Scientist: A lysine wedged between a histidine and a glutamate marks one loop of our target, the SRCR domain of human neurotrypsin. The binder is an antibody Fv with a heavy chain, HC, and a light chain, LC, each numbered sequentially.

The target sequence: IRLAGGSSVHEGRVELYHAGQWGTVCDDQWDDADAEVICRQLGLSGIAKAWHQAYFGEGSGPVMLDEVRCTGNELSIEQCPKSSWGEHNCGHKEDAGVSCTP

The starting design: VH: EVQLVESGGGLVQPGGSLRLSCAASGFDIKYEWMNWVRQAPGKGLEWVGEIRLIGGKDTTHYAESVKGRFTISRDDSKNSLYLQMNSLKTEDTAVYYCARPYIYRRRGDEDEYYKAPWGQGTTVTVSS VL: DIVMTQTPLSLSVTPGQPASISCKSSQSVVEDDTYNYLNWVLQKPGQSPQRLIYEGSKRASGVPDRFSGSGSGTDFTLKISRVEAEDVGVYYCMQDLEPPTFGQGTKLEIK

Colleague: Every structure and outcome here is a computed prediction, untested by experiment. Each round mutates the best design so far, the template. Binder residues carry HC or LC, and the others belong to the target.

Scientist: What comes of HC G to P at position 55 in CDR-H2, with Y to K at position 104 and E to D at position 110 in CDR-H3?

Colleague: Predicted affinity decreases. Neither this variant nor the starting design is placed reliably on the target, so contacts cannot explain why.

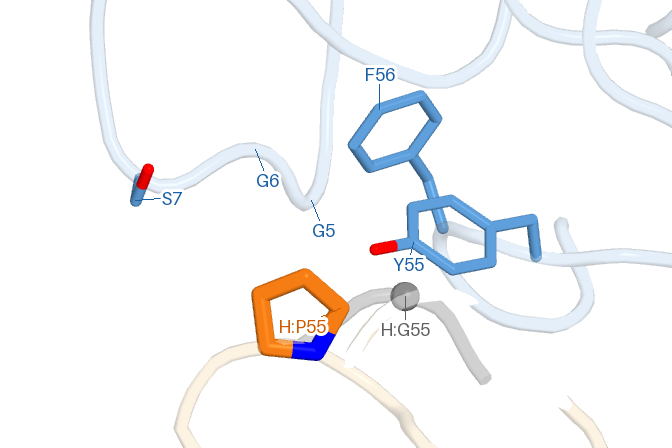
HC G to P at position 55 near target S7, Y55 and F56, with the old binder laid onto the new pose, the old side chain gray, the new orange and target residues blue. These views use one predicted model apiece and draw its polar contacts as dashes; the text goes by what most predictions agree on, which may be fewer bonds.

Scientist: And HC Y to K at position 104 with R to K at position 107, both in CDR-H3?

Colleague: The pair is disfavored by the calculation, again without a dependable pose to interpret. The starting design remains the template.

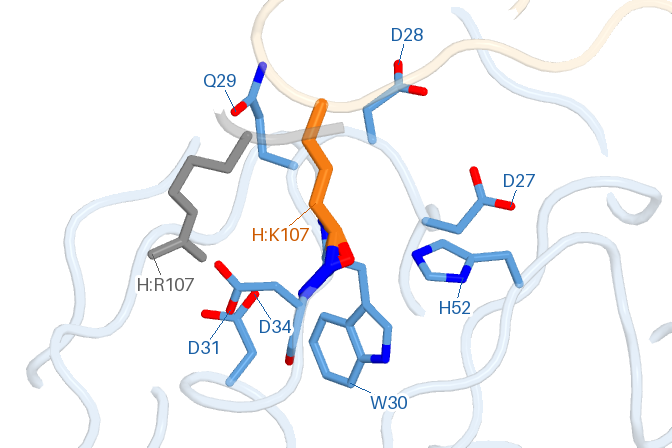
HC R to K at position 107, with target Q29, D31 and D34.

Scientist: What about HC L to P at position 53 and I to T at position 54 in CDR-H2, plus LC Y to K at position 35 in CDR-L1?

Colleague: Predicted affinity increases, and all three enter the template. A credible pose now appears. HC P53 rests against target Y55, while HC T54 brushes Y55 and G57. LC K35 lies along N89, C90 and E94, forming a salt bridge with the glutamate. Proline suits an aromatic face and lysine an acid, so either patch may help, but the mutations share the credit.

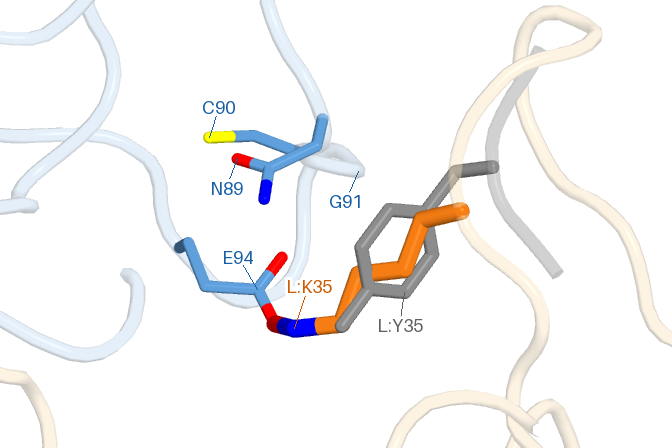
LC Y to K at position 35, with target N89, C90, G91 and E94.

Scientist: Suppose LC goes back from K to Y at position 35, alongside LC P to D at position 99 in CDR-L3 and HC Y to R at position 104.

Colleague: Predicted affinity is about unchanged, and the template stays. The pose shifts, with LC Y35 touching C90 and G91 and the lysine's salt bridge gone. HC Y104 lies against H52, whereas HC R104 hydrogen-bonds to N89 and contacts E94, perhaps standing in for the lost lysine. Neither residue at LC 99 makes a lasting contact.

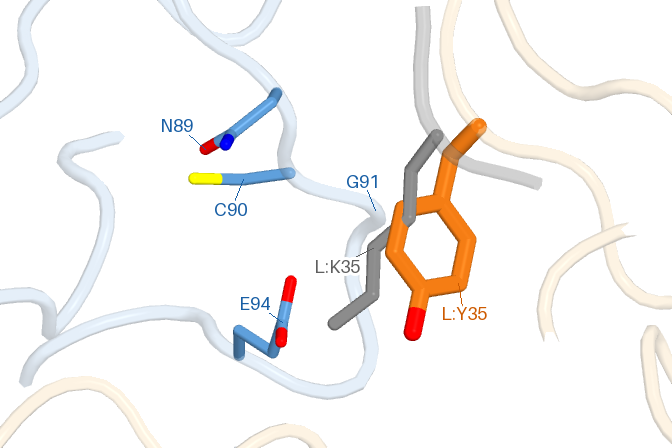
LC K to Y at position 35, with target N89, C90, G91 and E94.

Scientist: How do HC Y to K at position 104, HC R to K at position 105 and LC L to K at position 97 in CDR-L3 fare?

Colleague: They come out slightly ahead in the prediction and are kept. HC 104 exchanges its H52 contact for salt bridges with D27, D28 and E94. HC 105 gives up bridges to D28 and E67 and a backbone hydrogen bond with Q29, which it now only grazes. LC 97 keeps its backbone bond to K93. Gains and losses may nearly cancel. HC K104 also appears in the earlier disfavored sets, so its value may depend on context.

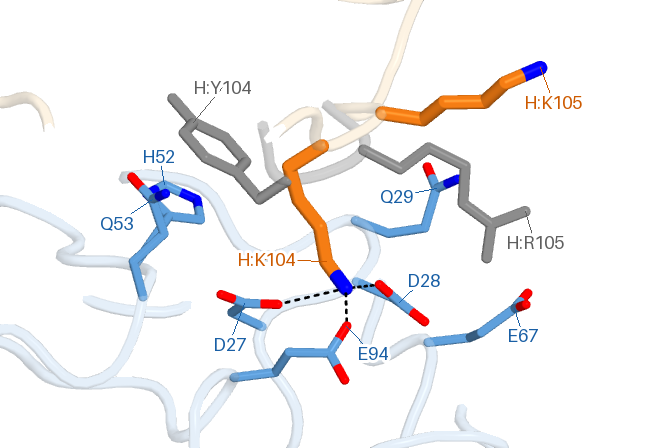
HC Y to K at position 104 and R to K at position 105, with target D27, D28, Q29, H52, E67 and E94.

Scientist: Take HC Y to H at position 102 in CDR-H3, LC E to S at position 31 in CDR-L1 and LC K to T at position 58 in CDR-L2.

Colleague: The prediction is roughly a tie, so none is kept. HC H102 retains the Q53 contact and adds E94, LC 31 still skims G91 and H92, and LC 58 loses a faint touch on N89. Elsewhere HC E110 gains a salt bridge to R69, but HC K104 loses its bridge to D28 and HC P53 leaves Y55. It looks like an even trade.

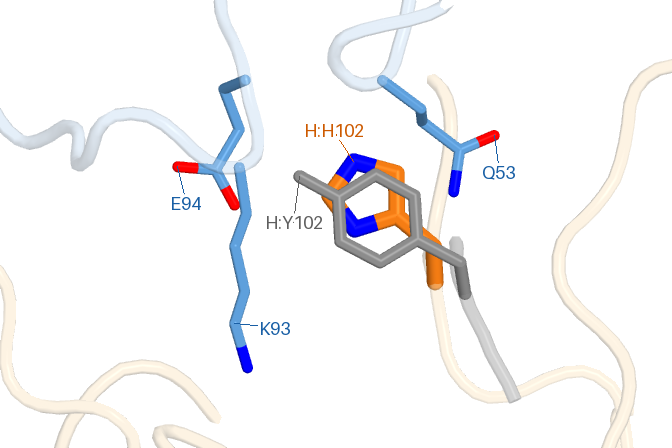
HC Y to H at position 102, with target Q53, K93 and E94.

Scientist: What of HC R to Y at position 106 in CDR-H3 with LC E to D at position 31?

Colleague: Predicted affinity probably decreases, and the template holds. Either residue at HC 106 only brushes Q29 and H52. LC D31 settles closer on G91 and hydrogen-bonds to the H92 backbone, but HC W33 loses its bond to the Q53 backbone and HC R107 its packing against Q29. These mixed changes offer no clear cause.

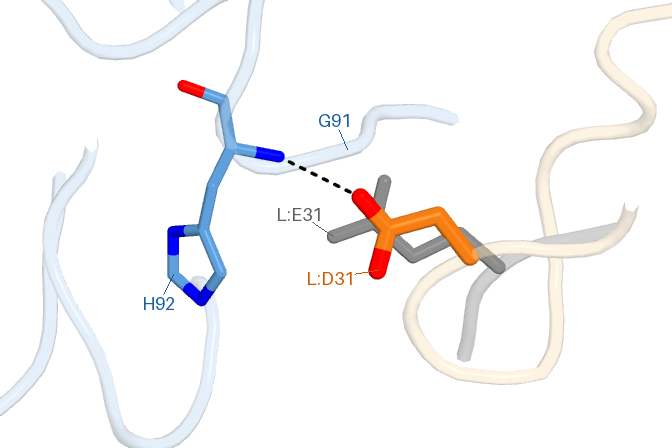
LC E to D at position 31, with target G91 and H92.

Scientist: And HC P to Y at position 53, HC R to W at position 107 and LC K to H at position 58?

Colleague: That set comes out behind in the prediction and is dropped. The pose becomes uncertain. In the template, HC P53 rests on Y55, LC K58 grazes N89, and HC R107 forms salt bridges with D31 and D34 while hydrogen-bonding to the backbone of R69 and C70. Tryptophan cannot reproduce that charged network, a plausible cost, though this round does not isolate it.

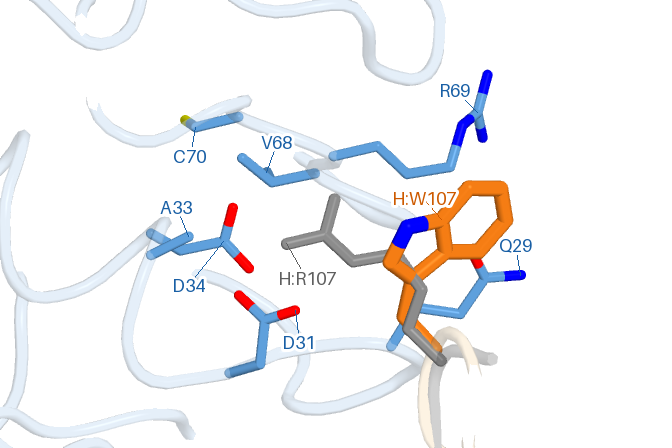
HC R to W at position 107, with target Q29, D31, D34, R69 and C70.

Scientist: What happens with HC W to I at position 33 in CDR-H1 and HC G to L at position 56 in CDR-H2?

Colleague: The calculation disfavors them, leaving the template as it is. HC W33 spans Q53 and K93 and hydrogen-bonds to the Q53 backbone. Isoleucine, smaller and without a side-chain donor, keeps only the Q53 packing. HC 56 trades a backbone bond to Y55 for contact with S7, and HC P53 slips off Y55. Either mutation could be responsible.

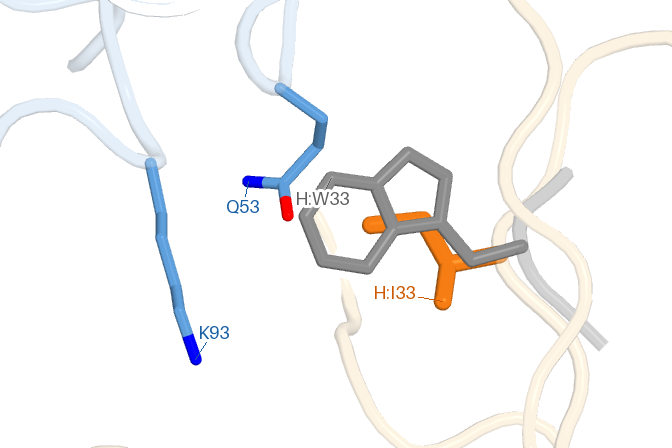
HC W to I at position 33, with target Q53 and K93.

Scientist: Consider HC R to S at position 106, HC R to W at position 107 and LC K to D at position 97.

Colleague: Predicted affinity decreases, so these are set aside. HC 106 loses its light contacts, and HC W107 keeps only Q29 among the arginine's partners. LC D97 adds a salt bridge to K93 on top of the backbone bond, apparently too little to offset the losses at D31 and D34.

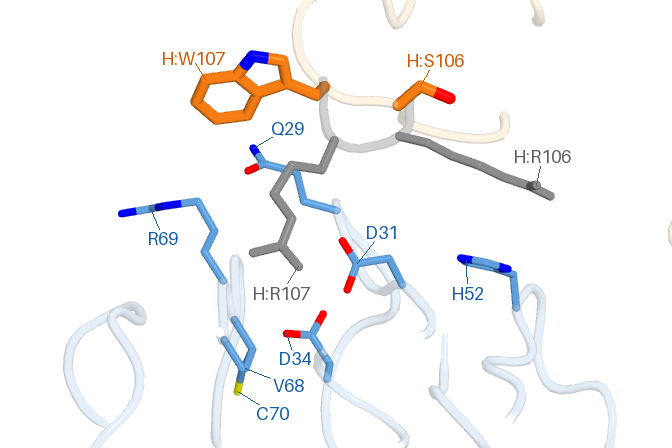
HC R to W at position 107 and R to S at position 106, with target Q29, D31, D34, H52 and R69.

Scientist: How about HC R to I at position 106 with LC D to N at position 32 in CDR-L1?

Colleague: The pair is slightly favored by the calculation and joins the template. LC D32 has no stable partner, while LC N32 meets H88 and hydrogen-bonds to the C90 backbone. An amide can donate to a carbonyl where a carboxylate cannot, which may contribute. HC I106 still skims Q29 but no longer H52, and HC K104 loses its bridge to D28.

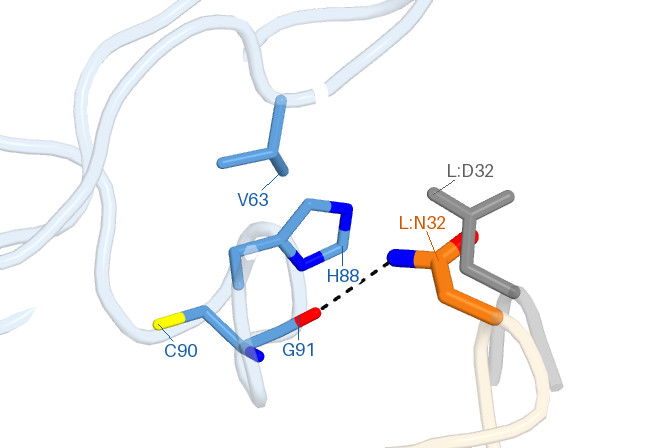
LC D to N at position 32, with target H88, C90 and G91.

Scientist: What follows from HC G to P at position 55 and HC Y to R at position 102?

Colleague: Predicted affinity increases, and both are carried forward. HC P55 lies against Y55 and F56, replacing the glycine's backbone hydrogen bond with Y55. HC R102 gives up the tyrosine's bond to D27, keeps Q53 and adds K93, while HC Y31 gains contact with K49. Better packing may outweigh the lost bonds. Neither mutation is tested alone, and this proline also belongs to the disfavored first round, on a different template.

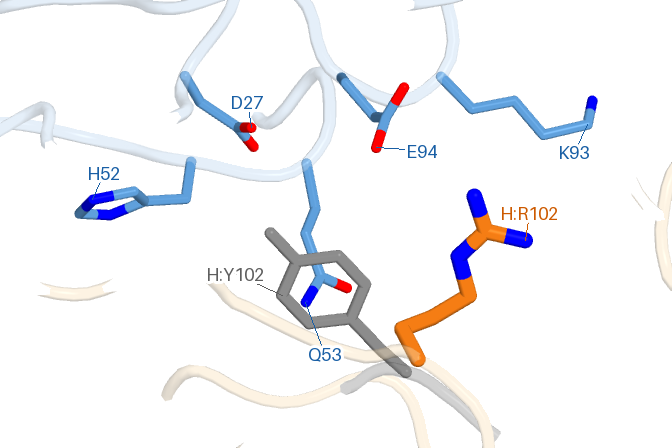
HC Y to R at position 102, with target D27, Q53, K93 and E94.

Scientist: And HC T to F at position 54, HC R to Y at position 102 and LC K to Y at position 35?

Colleague: They come out far behind in the prediction and are discarded. HC F54, like the threonine, makes only glancing contact around Y55. HC Y102 leaves K93 but hydrogen-bonds to D27 and E94. LC Y35 covers the same residues as the lysine without its salt bridge. Removing two positive charges near E94 may be the cost, since no new arginine compensates as it might in the earlier tie with LC Y35.

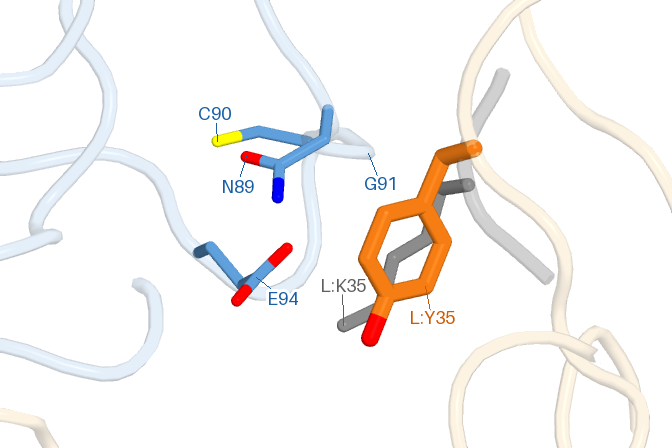
LC K to Y at position 35, with target N89, C90, G91 and E94.

Scientist: What about HC K to R at position 105, LC N to D at position 32 and LC K to I at position 35?

Colleague: Predicted affinity decreases sharply, and the template stands. LC D32 loses the C90 bond and just grazes G61 and P62. LC I35 sits against V63, G91 and H92, with no bridge to E94. HC R105 keeps the lysine's contacts and adds bridges to D28 and E94, so the LC pair seems the likelier cause. Evidently a positive charge reaching E94 from elsewhere is not always enough.

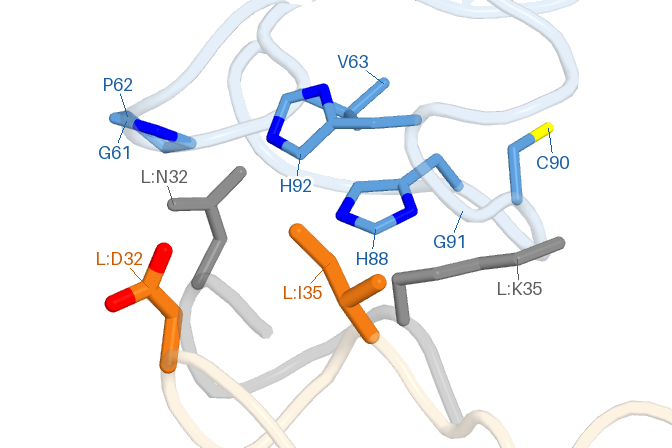
LC K to I at position 35 and N to D at position 32, with target G61, P62, V63, C90, G91 and H92 and the old binder laid onto the new pose.

Scientist: How do HC W to L at position 33, I to H at position 106 and R to H at position 107 fare?

Colleague: They are strongly disfavored by the calculation and not kept. HC L33 loses K93 and scarcely reaches Q53. HC H106 loses the H52 contact that isoleucine makes in this template. HC H107 holds on to Q29 and R69 but lacks the C90 bond and the bridges to D31 and D34, as expected of a shorter, mostly neutral side chain. All three losses may contribute.

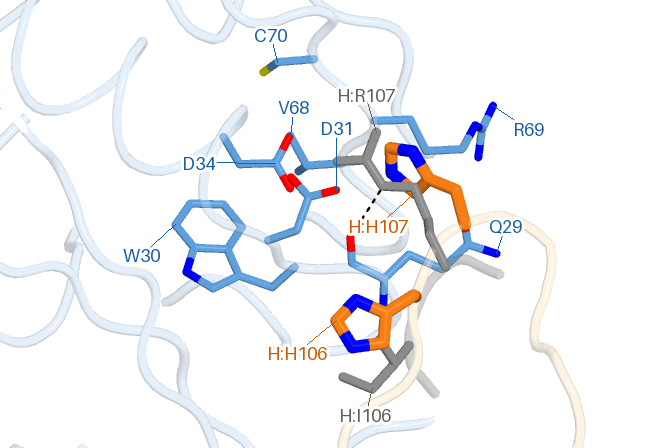
HC R to H at position 107 and I to H at position 106, with target Q29, D31, D34, R69 and C70.

Scientist: Which design is best overall?

Colleague: The template that takes on HC P55 and R102. It also carries HC P53, T54, K104, K105 and I106, and LC N32, K35 and K97. It comes out far ahead of the start in the prediction, with moderate confidence in the interface.

Its sequence: VH: EVQLVESGGGLVQPGGSLRLSCAASGFDIKYEWMNWVRQAPGKGLEWVGEIRPTPGKDTTHYAESVKGRFTISRDDSKNSLYLQMNSLKTEDTAVYYCARPRIKKIRGDEDEYYKAPWGQGTTVTVSS VL: DIVMTQTPLSLSVTPGQPASISCKSSQSVVENDTKNYLNWVLQKPGQSPQRLIYEGSKRASGVPDRFSGSGSGTDFTLKISRVEAEDVGVYYCMQDKEPPTFGQGTKLEIK

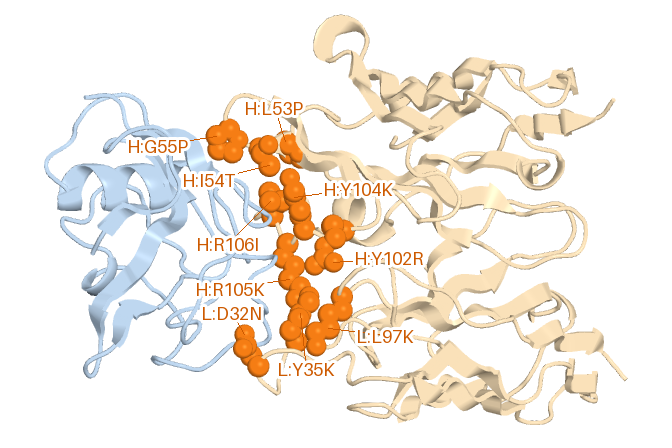
The whole final complex, with the target pale blue, the binder pale orange and side chains that differ from the start as orange spheres.

Scientist: So what does this target want from a binder?

Colleague: The mutations come in groups, so each position's role is an inference. The predictions favor long, positive side chains at the target's acids: arginine at HC 107 for D31 and D34, and lysine at LC 35 for E94. Across Q53 and K93 they favor a broad tryptophan at HC 33 and arginine at HC 102. Prolines at HC 53 and 55 suit the aromatic patch of Y55 and F56, and there is weaker support for asparagine at LC 32 beside the C90 backbone. They argue against replacing HC R107, shrinking HC W33 to an aliphatic residue, or removing the charge at LC 35 without compensation. A new salt bridge elsewhere does not reliably make up for those losses.